# Designing a minibinder against sporulation protein YabP

The target is sporulation protein YabP from a Clostridiales bacterium, possibly a single domain of it.

Target sequence: MNTENIKEHSISLKDRSKAALSGILSIDGFDENNIVMRTCNGGLTIQGSGLHIDRFDSVTGDMTISGTVDAIVYFEVRKSGKKTLFGGKRG

Starting binder sequence: SIEEEIDELIFLVRELYREGKIPESMYNYLIRRLRRVRENGADPEEFEKVKRRVYTVIDLYVYQNQ

Modelled complex:
Amino acid sequence: MNTENIKEHSISLKDRSKAALSGILSIDGFDENNIVMRTCNGGLTIQGSGLHIDRFDSVTGDMTISGTVDAIVYFEVRKSGKKTLFGGKRG
Amino acid sequence: SIEEEIDELIFLVRELYREGKIPESMYNYLIRRLRRVRENGADPEEFEKVKRRVYTVIDLYVYQNQ
């Protein structure tokens, strides 16, 4: 939720294992390999292994993640919304 | 049984959403994962992974928001 004109997004990654993020608006989904989020600068997927969201303050947009980070991937969020990256119901 | 635990977690997640404690996106995400585990034969290893996701969401949105 954008409760304070959050305008900047950042990632600080230490040793590919600890990430401090800002400008995070919401979490779409997550598991040990992928964390999919919305930021004030677009969609963001962090890919890796053993990933865990340690903290998320939805008011300030601050988040911390631990695990092993393999990739940081930005994607465009469409007007009609984004399809879920963590598959919906099957069957 | 694992199926009973799945159903109990579904009930908990629904209650958290009804109480306004977790957002719709996390409600939808968690319910989909729990239903999928049940539909896939309630595999214990898959269930443990989904259970950790439920607990993570509760920690992030309920306990840390305290």

All structures and outcomes here are computed, and none has been checked by experiment.

## Step 1: Arg32Tyr/Gln64Val

With Arg32Tyr/Gln64Val, the design is a far poorer predicted binder. In binder helix 3, Gln64 hydrogen-bonds to the backbone of target Asp54 and lies against Arg55. Valine has no polar side-chain group and only grazes target Phe56. Position 32, in helix 2, is marginal with either residue, so the lost glutamine contacts are the likelier cause. The starting design remains the baseline.

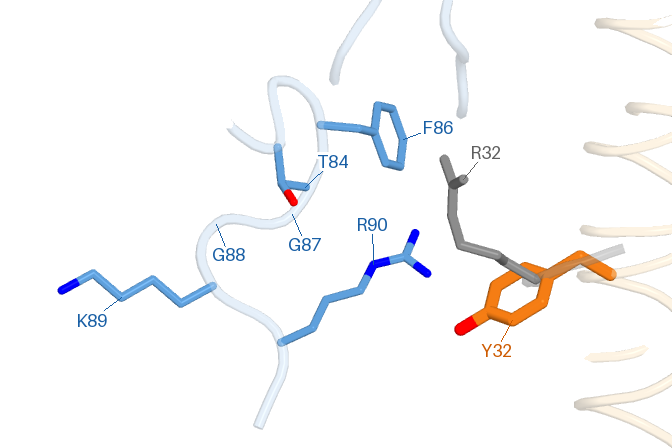
Arg32Tyr near target Phe86, Gly87 and Arg90, with the old side chain gray, the new one orange and target residues blue. These views use one predicted model apiece and draw its polar contacts as dashes; a bond that most other predictions lack is treated as absent in the text.

## Step 2: Ser25Val/Tyr29Thr/Arg32His

Ser25Val/Tyr29Thr/Arg32His ranks worse and is dropped. Valine touches target Asp28 but gives up serine's hydrogen bond to the Ile27 backbone. Binder Tyr29, also in helix 2, covers target Gly29, Phe30 and Phe86 and bonds to the Phe30 backbone, whereas the short threonine makes no lasting contact. Neither does His32. Losing the ring plausibly matters most, although it is not tested alone.

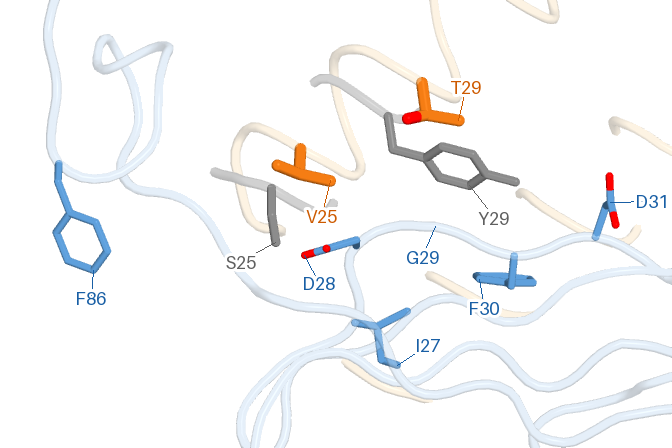
Tyr29Thr and Ser25Val beside target Ile27, Asp28, Gly29, Phe30 and Phe86.

## Step 3: Tyr29His/Arg36Met/Val57Gly

Tyr29His/Arg36Met/Val57Gly is predicted to destabilize the complex. Histidine keeps most of tyrosine's contacts but misses target Phe86, and position 36 stays clear of the target. In helix 3, glycine nearly abandons the contact that Val57 makes with target Phe30, and it may weaken the helix too. Binder Met26 gains contact with Phe30, while binder Arg53 loses its bond to that residue's backbone. The baseline stands.

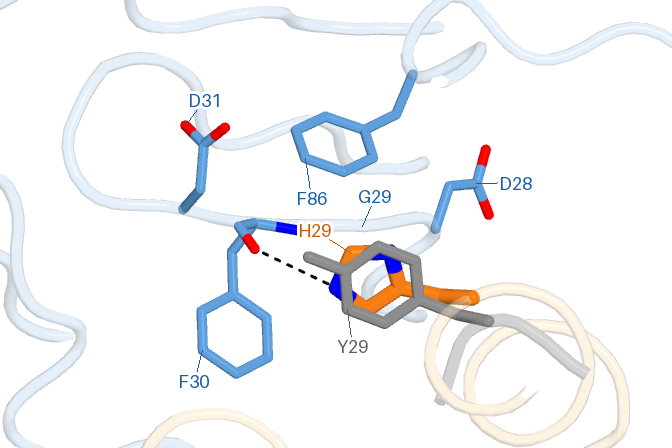
Tyr29His with target Gly29, Phe30 and Phe86.

## Step 4: Arg53Lys/Tyr61Leu/Gln64Tyr

Arg53Lys/Tyr61Leu/Gln64Tyr ranks far worse and is rejected. The variant cannot be placed reliably on the target, so only the old contacts can guide us. Along helix 3, Arg53 and Gln64 bond to the target backbone at Phe30 and Asp54, and Tyr61 rests on target Phe56. Disturbing all three may remove too much support.

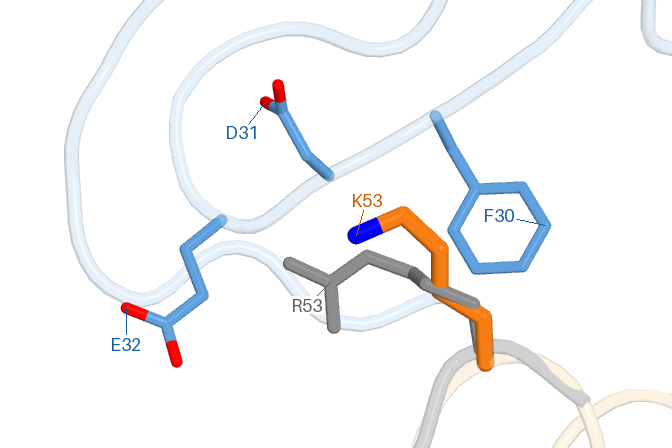
Arg53Lys near target Phe30, Asp31 and Glu32, with the variant laid onto the earlier pose.

## Step 5: Arg33Phe/Glu39Asn/Tyr61Glu

The combination Arg33Phe/Glu39Asn/Tyr61Glu gives a much poorer predicted binder, with no dependable binding mode, and is discarded. In baseline helix 2, Arg33 only brushes target Phe86 and Glu39 has no regular partner. Suspicion therefore falls on position 61, where a carboxylate replaces a ring lying against the nonpolar target Phe56.

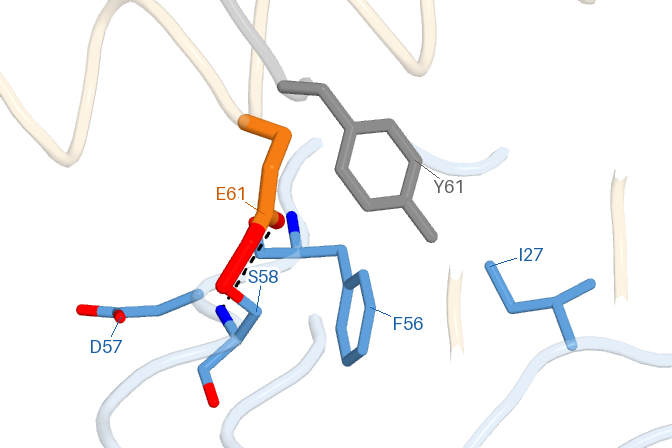
Tyr61Glu with target Ile27, Phe56 and Asp57.

## Step 6: Met26Tyr/Leu60Val

Met26Tyr/Leu60Val is predicted to destabilize the complex severely, and its geometry is uncertain. Binder Met26 normally meets target Ile27, while Leu60 in helix 3 spans target Ile53, Arg55 and Phe56. A rigid tyrosine may not fit where flexible methionine does, and valine may be too short to replace leucine. Neither is kept.

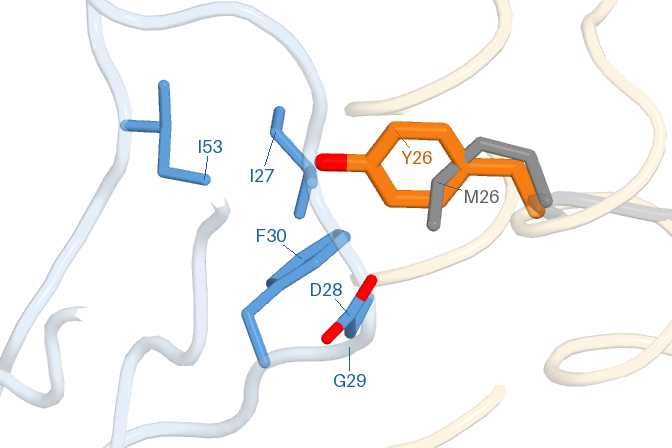
Met26Tyr near target Ile27, Phe30 and Ile53, with the variant superimposed on the earlier pose.

## Step 7: Glu15Arg/Arg32Asp/Arg53Gln

Glu15Arg/Arg32Asp/Arg53Gln is a better predicted binder and becomes the baseline. Gln53 preserves arginine's packing and backbone hydrogen bond at target Phe30, though it no longer touches Asp31. Position 15, in helix 1, is off the interface, and Asp32 loses arginine's faint contacts. The contacts do not explain the gain. Less positive charge near the target's lysine- and arginine-rich tail is one possibility.

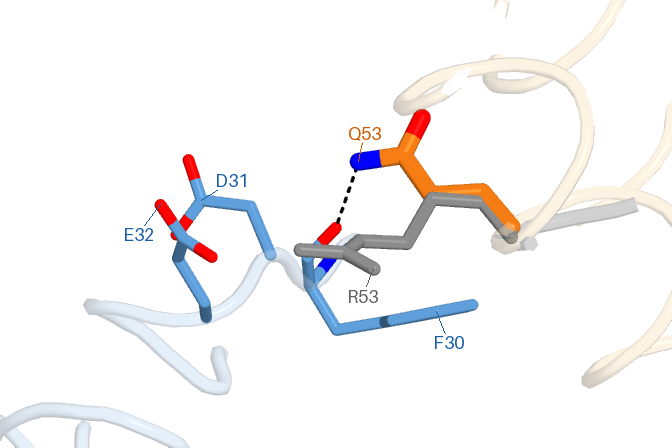
Arg53Gln beside target Phe30, Asp31 and Glu32.

## Step 8: Met26Gln/Gln53Asp

After Met26Gln/Gln53Asp, the design ranks far worse and docks differently. Binder Gln26 bonds to the target Phe30 backbone instead of lying against Ile27 and Asp28 as methionine does. Binder Asp53 still touches Phe30 but now bonds to target His52. The new hydrogen bonds apparently cannot make up for the original arrangement, so the baseline is unchanged.

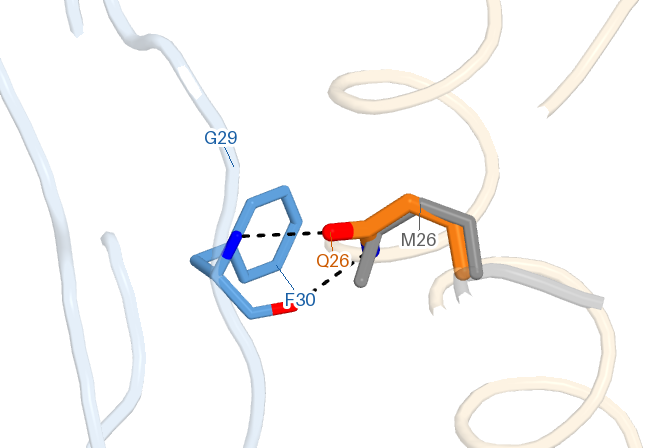
Met26Gln near target Gly29 and Phe30, with the old binder laid onto the new pose.

## Step 9: Tyr29His/Tyr61Ile/Asn65Leu

Predicted binding falls steeply with Tyr29His/Tyr61Ile/Asn65Leu, which has no trustworthy placement and is set aside. Binder Tyr29 had engaged target Gly29 and the Phe30 backbone, and the loop residue Asn65 had just skimmed target Ser58. His29 was compatible with docking in step 3, which points toward position 61. As in steps 4 and 5, the ring facing target Phe56 is gone, though never as the only change.

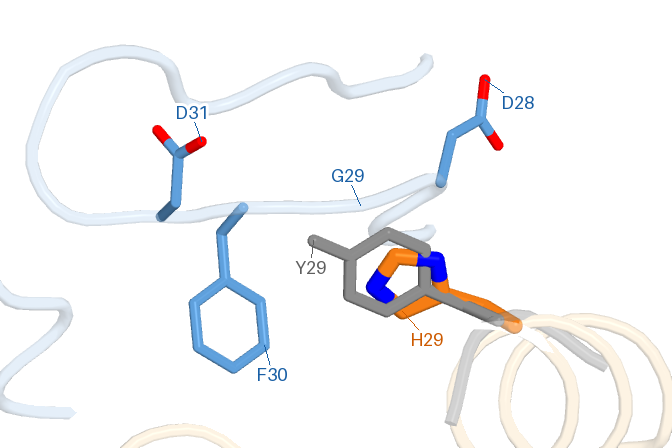
Tyr29His near target Gly29 and Phe30, with the variant overlaid on the earlier pose.

## Step 10: Tyr29Arg/Leu60Phe/Gln64Leu

Tyr29Arg/Leu60Phe/Gln64Leu ranks much worse and is not carried forward. Binder Arg29 still bonds to target Phe30, but the binder shifts. The larger Phe60 leaves target Ile53 and Arg55 for Ser26, Phe56 and Ser58, and Leu64 loses glutamine's hold on Asp54 and Arg55. Helix 2 gains contacts with target Phe30 and Glu32, yet binder Ser25 and Gln53 lose their backbone bonds and Met26 leaves target Ile27. Extra bulk at 60 may drive the displacement.

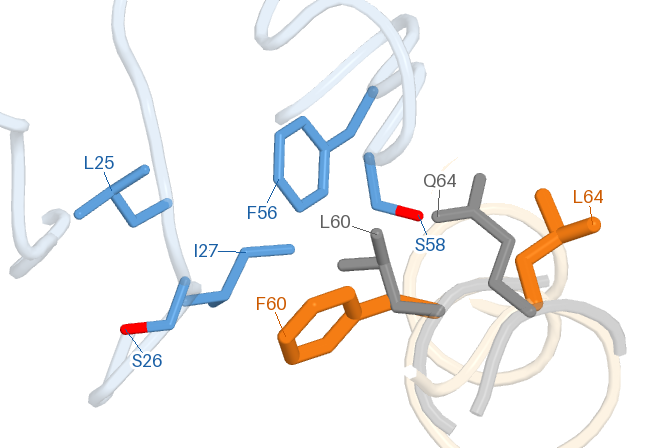
Leu60Phe and Gln64Leu with target Ser26, Phe56 and Ser58, the old binder laid onto the new pose.

## Step 11: Thr56Ala/Leu60Ile

Thr56Ala/Leu60Ile is predicted to destabilize the complex greatly, leaving no well-defined pose, so the baseline holds. Alanine trims a helix 3 side chain that touches target Phe30. Isoleucine matches leucine in size but branches closer to the backbone, like the valine of step 6, and may fit poorly against target Ile53 and Arg55. Either substitution could be responsible.

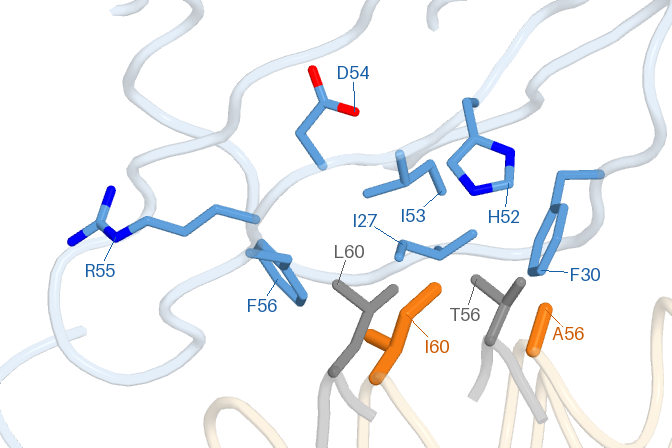
Leu60Ile and Thr56Ala with target Phe30, Ile53, Arg55 and Phe56.

## Step 12: Tyr29Phe/Arg36Asp

Tyr29Phe/Arg36Asp is predicted to stabilize the complex, and both substitutions enter the baseline. Binder Phe29 gives up the bond to the target Phe30 backbone, but contacts the Phe30 and Phe86 residues as well as Gly29, which suits a nonpolar ring. Binder Asp36 reaches target Arg90, where arginine had no partner. The opposite charges may help, although no salt bridge is modelled. The two substitutions cannot be credited separately.

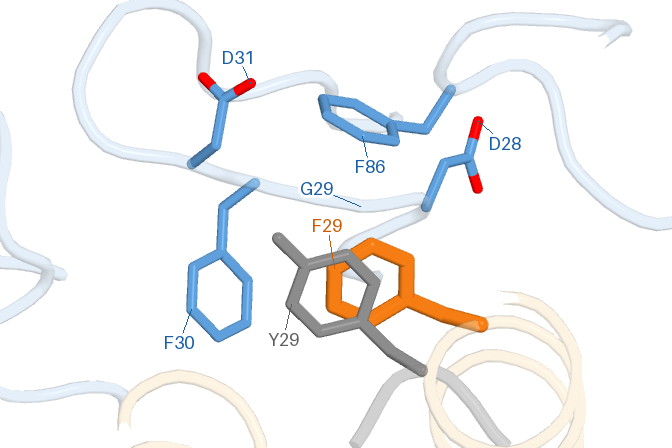
Tyr29Phe with target Gly29, Phe30 and Phe86.

## Step 13: Ser25Asp/Tyr61Phe

Ser25Asp/Tyr61Phe ranks about the same, so the baseline stays. Binder Asp25 trades the bond to the target Ile27 backbone for a salt bridge with Lys82, but sits near the like charge of Asp28, and these effects may cancel. Binder Phe61 keeps target Phe56 and adds Ile27, suggesting that the ring matters more than its hydroxyl.

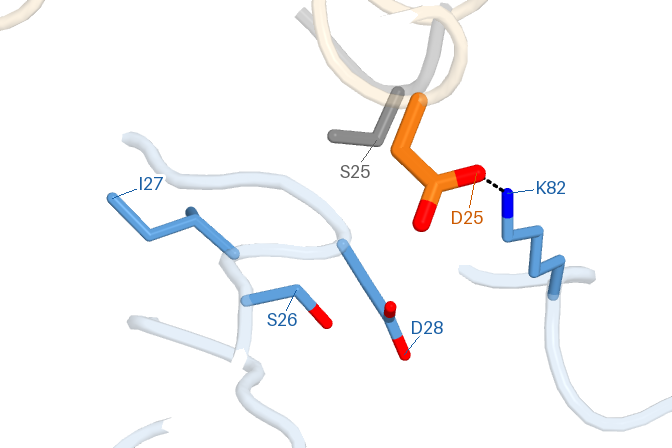
Ser25Asp among target Ile27, Asp28 and Lys82.

## Step 14: Phe29Ile/Gln53Met/Gln64Asp

A far poorer predicted binder results from Phe29Ile/Gln53Met/Gln64Asp, and it is rejected. Isoleucine loses the ring's contacts with target Phe30 and Phe86. Methionine touches target Phe30 and Asp31 but lacks glutamine's backbone bond. The shorter Asp64 loses target Asp54 and Arg55, merely brushing Phe56. Binder Ser25 also loses its hydrogen bond, so the damage is probably shared.

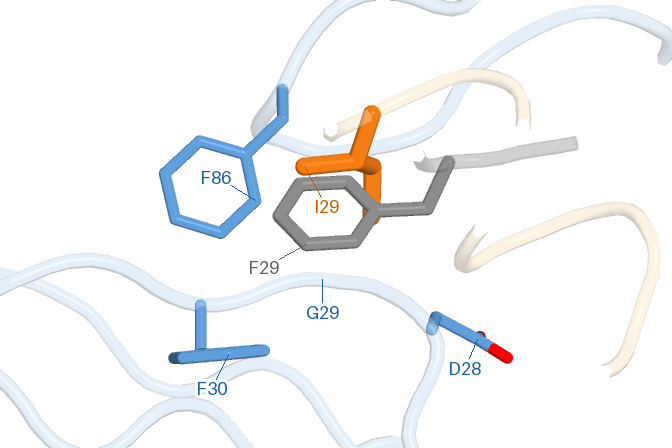
Phe29Ile with target Asp28, Gly29, Phe30 and Phe86.

## Step 15: Ser25Gln/Asp36Asn

Ser25Gln/Asp36Asn leaves predicted binding essentially unchanged and is not adopted. Gln25 only skims target Ser26, Ile27 and Asp28, without serine's hydrogen bond, and Asn36 loses target Arg90. Both lost contacts thus seem dispensable, which hints that Phe29, or simply removing Arg36, mattered more in step 12.

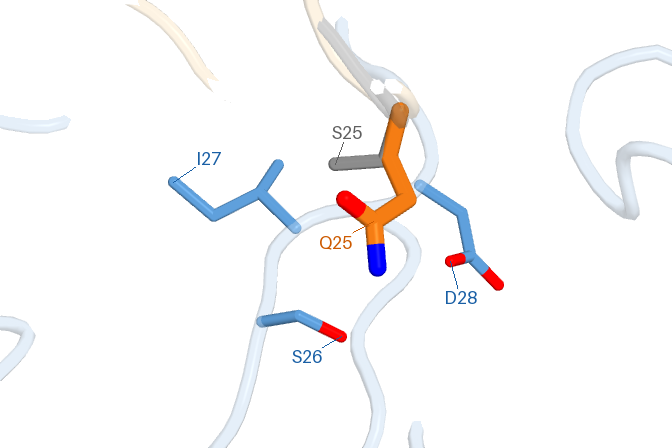
Ser25Gln beside target Ser26, Ile27 and Asp28.

## Step 16: Asp32Tyr/Arg52Tyr

With Asp32Tyr/Arg52Tyr, the design ranks level with the baseline, which is retained. Position 32 loses a faint contact with target Thr84. In helix 3, Tyr52 exchanges arginine's salt bridge to target Glu32 for packing against Phe30 and His52, plus hydrogen bonds to His52 and the Leu51 backbone. The two arrangements appear comparable.

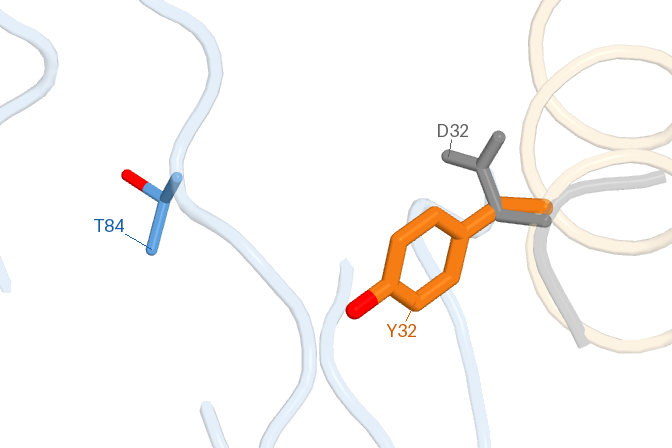
Asp32Tyr near target Thr84.

## The final design

The best design comes from step 12 and carries Glu15Arg/Tyr29Phe/Arg32Asp/Arg36Asp/Arg53Gln. It ranks far better than the start, and its interface is predicted with confidence.

Final binder sequence: SIEEEIDELIFLVRRLYREGKIPESMYNFLIDRLRDVRENGADPEEFEKVKRQVYTVIDLYVYQNQ

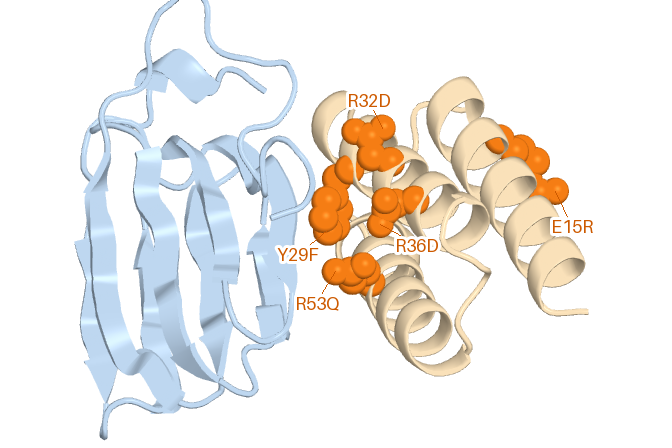
The final complex, with the target pale blue, the binder pale orange and side chains that differ from the start as orange spheres.

## What the target wants

The predictions favor binder helices 2 and 3 lying against the target strands at Ile27 to Asp31 and His52 to Phe56. Target Phe30 is central, contacted by binder Phe29, Gln53, Thr56 and Val57. Position 29 does best with a large aromatic ring that also reaches target Phe86, and position 61 appears to need a ring against target Phe56. Met26 and Leu60 supply nonpolar packing on target Ile27 and Ile53, respectively. Long polar side chains, glutamine in the best design, suit 53 and 64, where they bond to the target backbone at Phe30 and Asp54.

Binder positions 25, 32, 36 and 52 are more forgiving. Since substitutions always came in groups, the warnings are inferences: avoid removing the rings at 29 and 61, reshaping 26 or 60, shrinking 56 or 57, or giving up the backbone hydrogen bonds made by 53 and 64.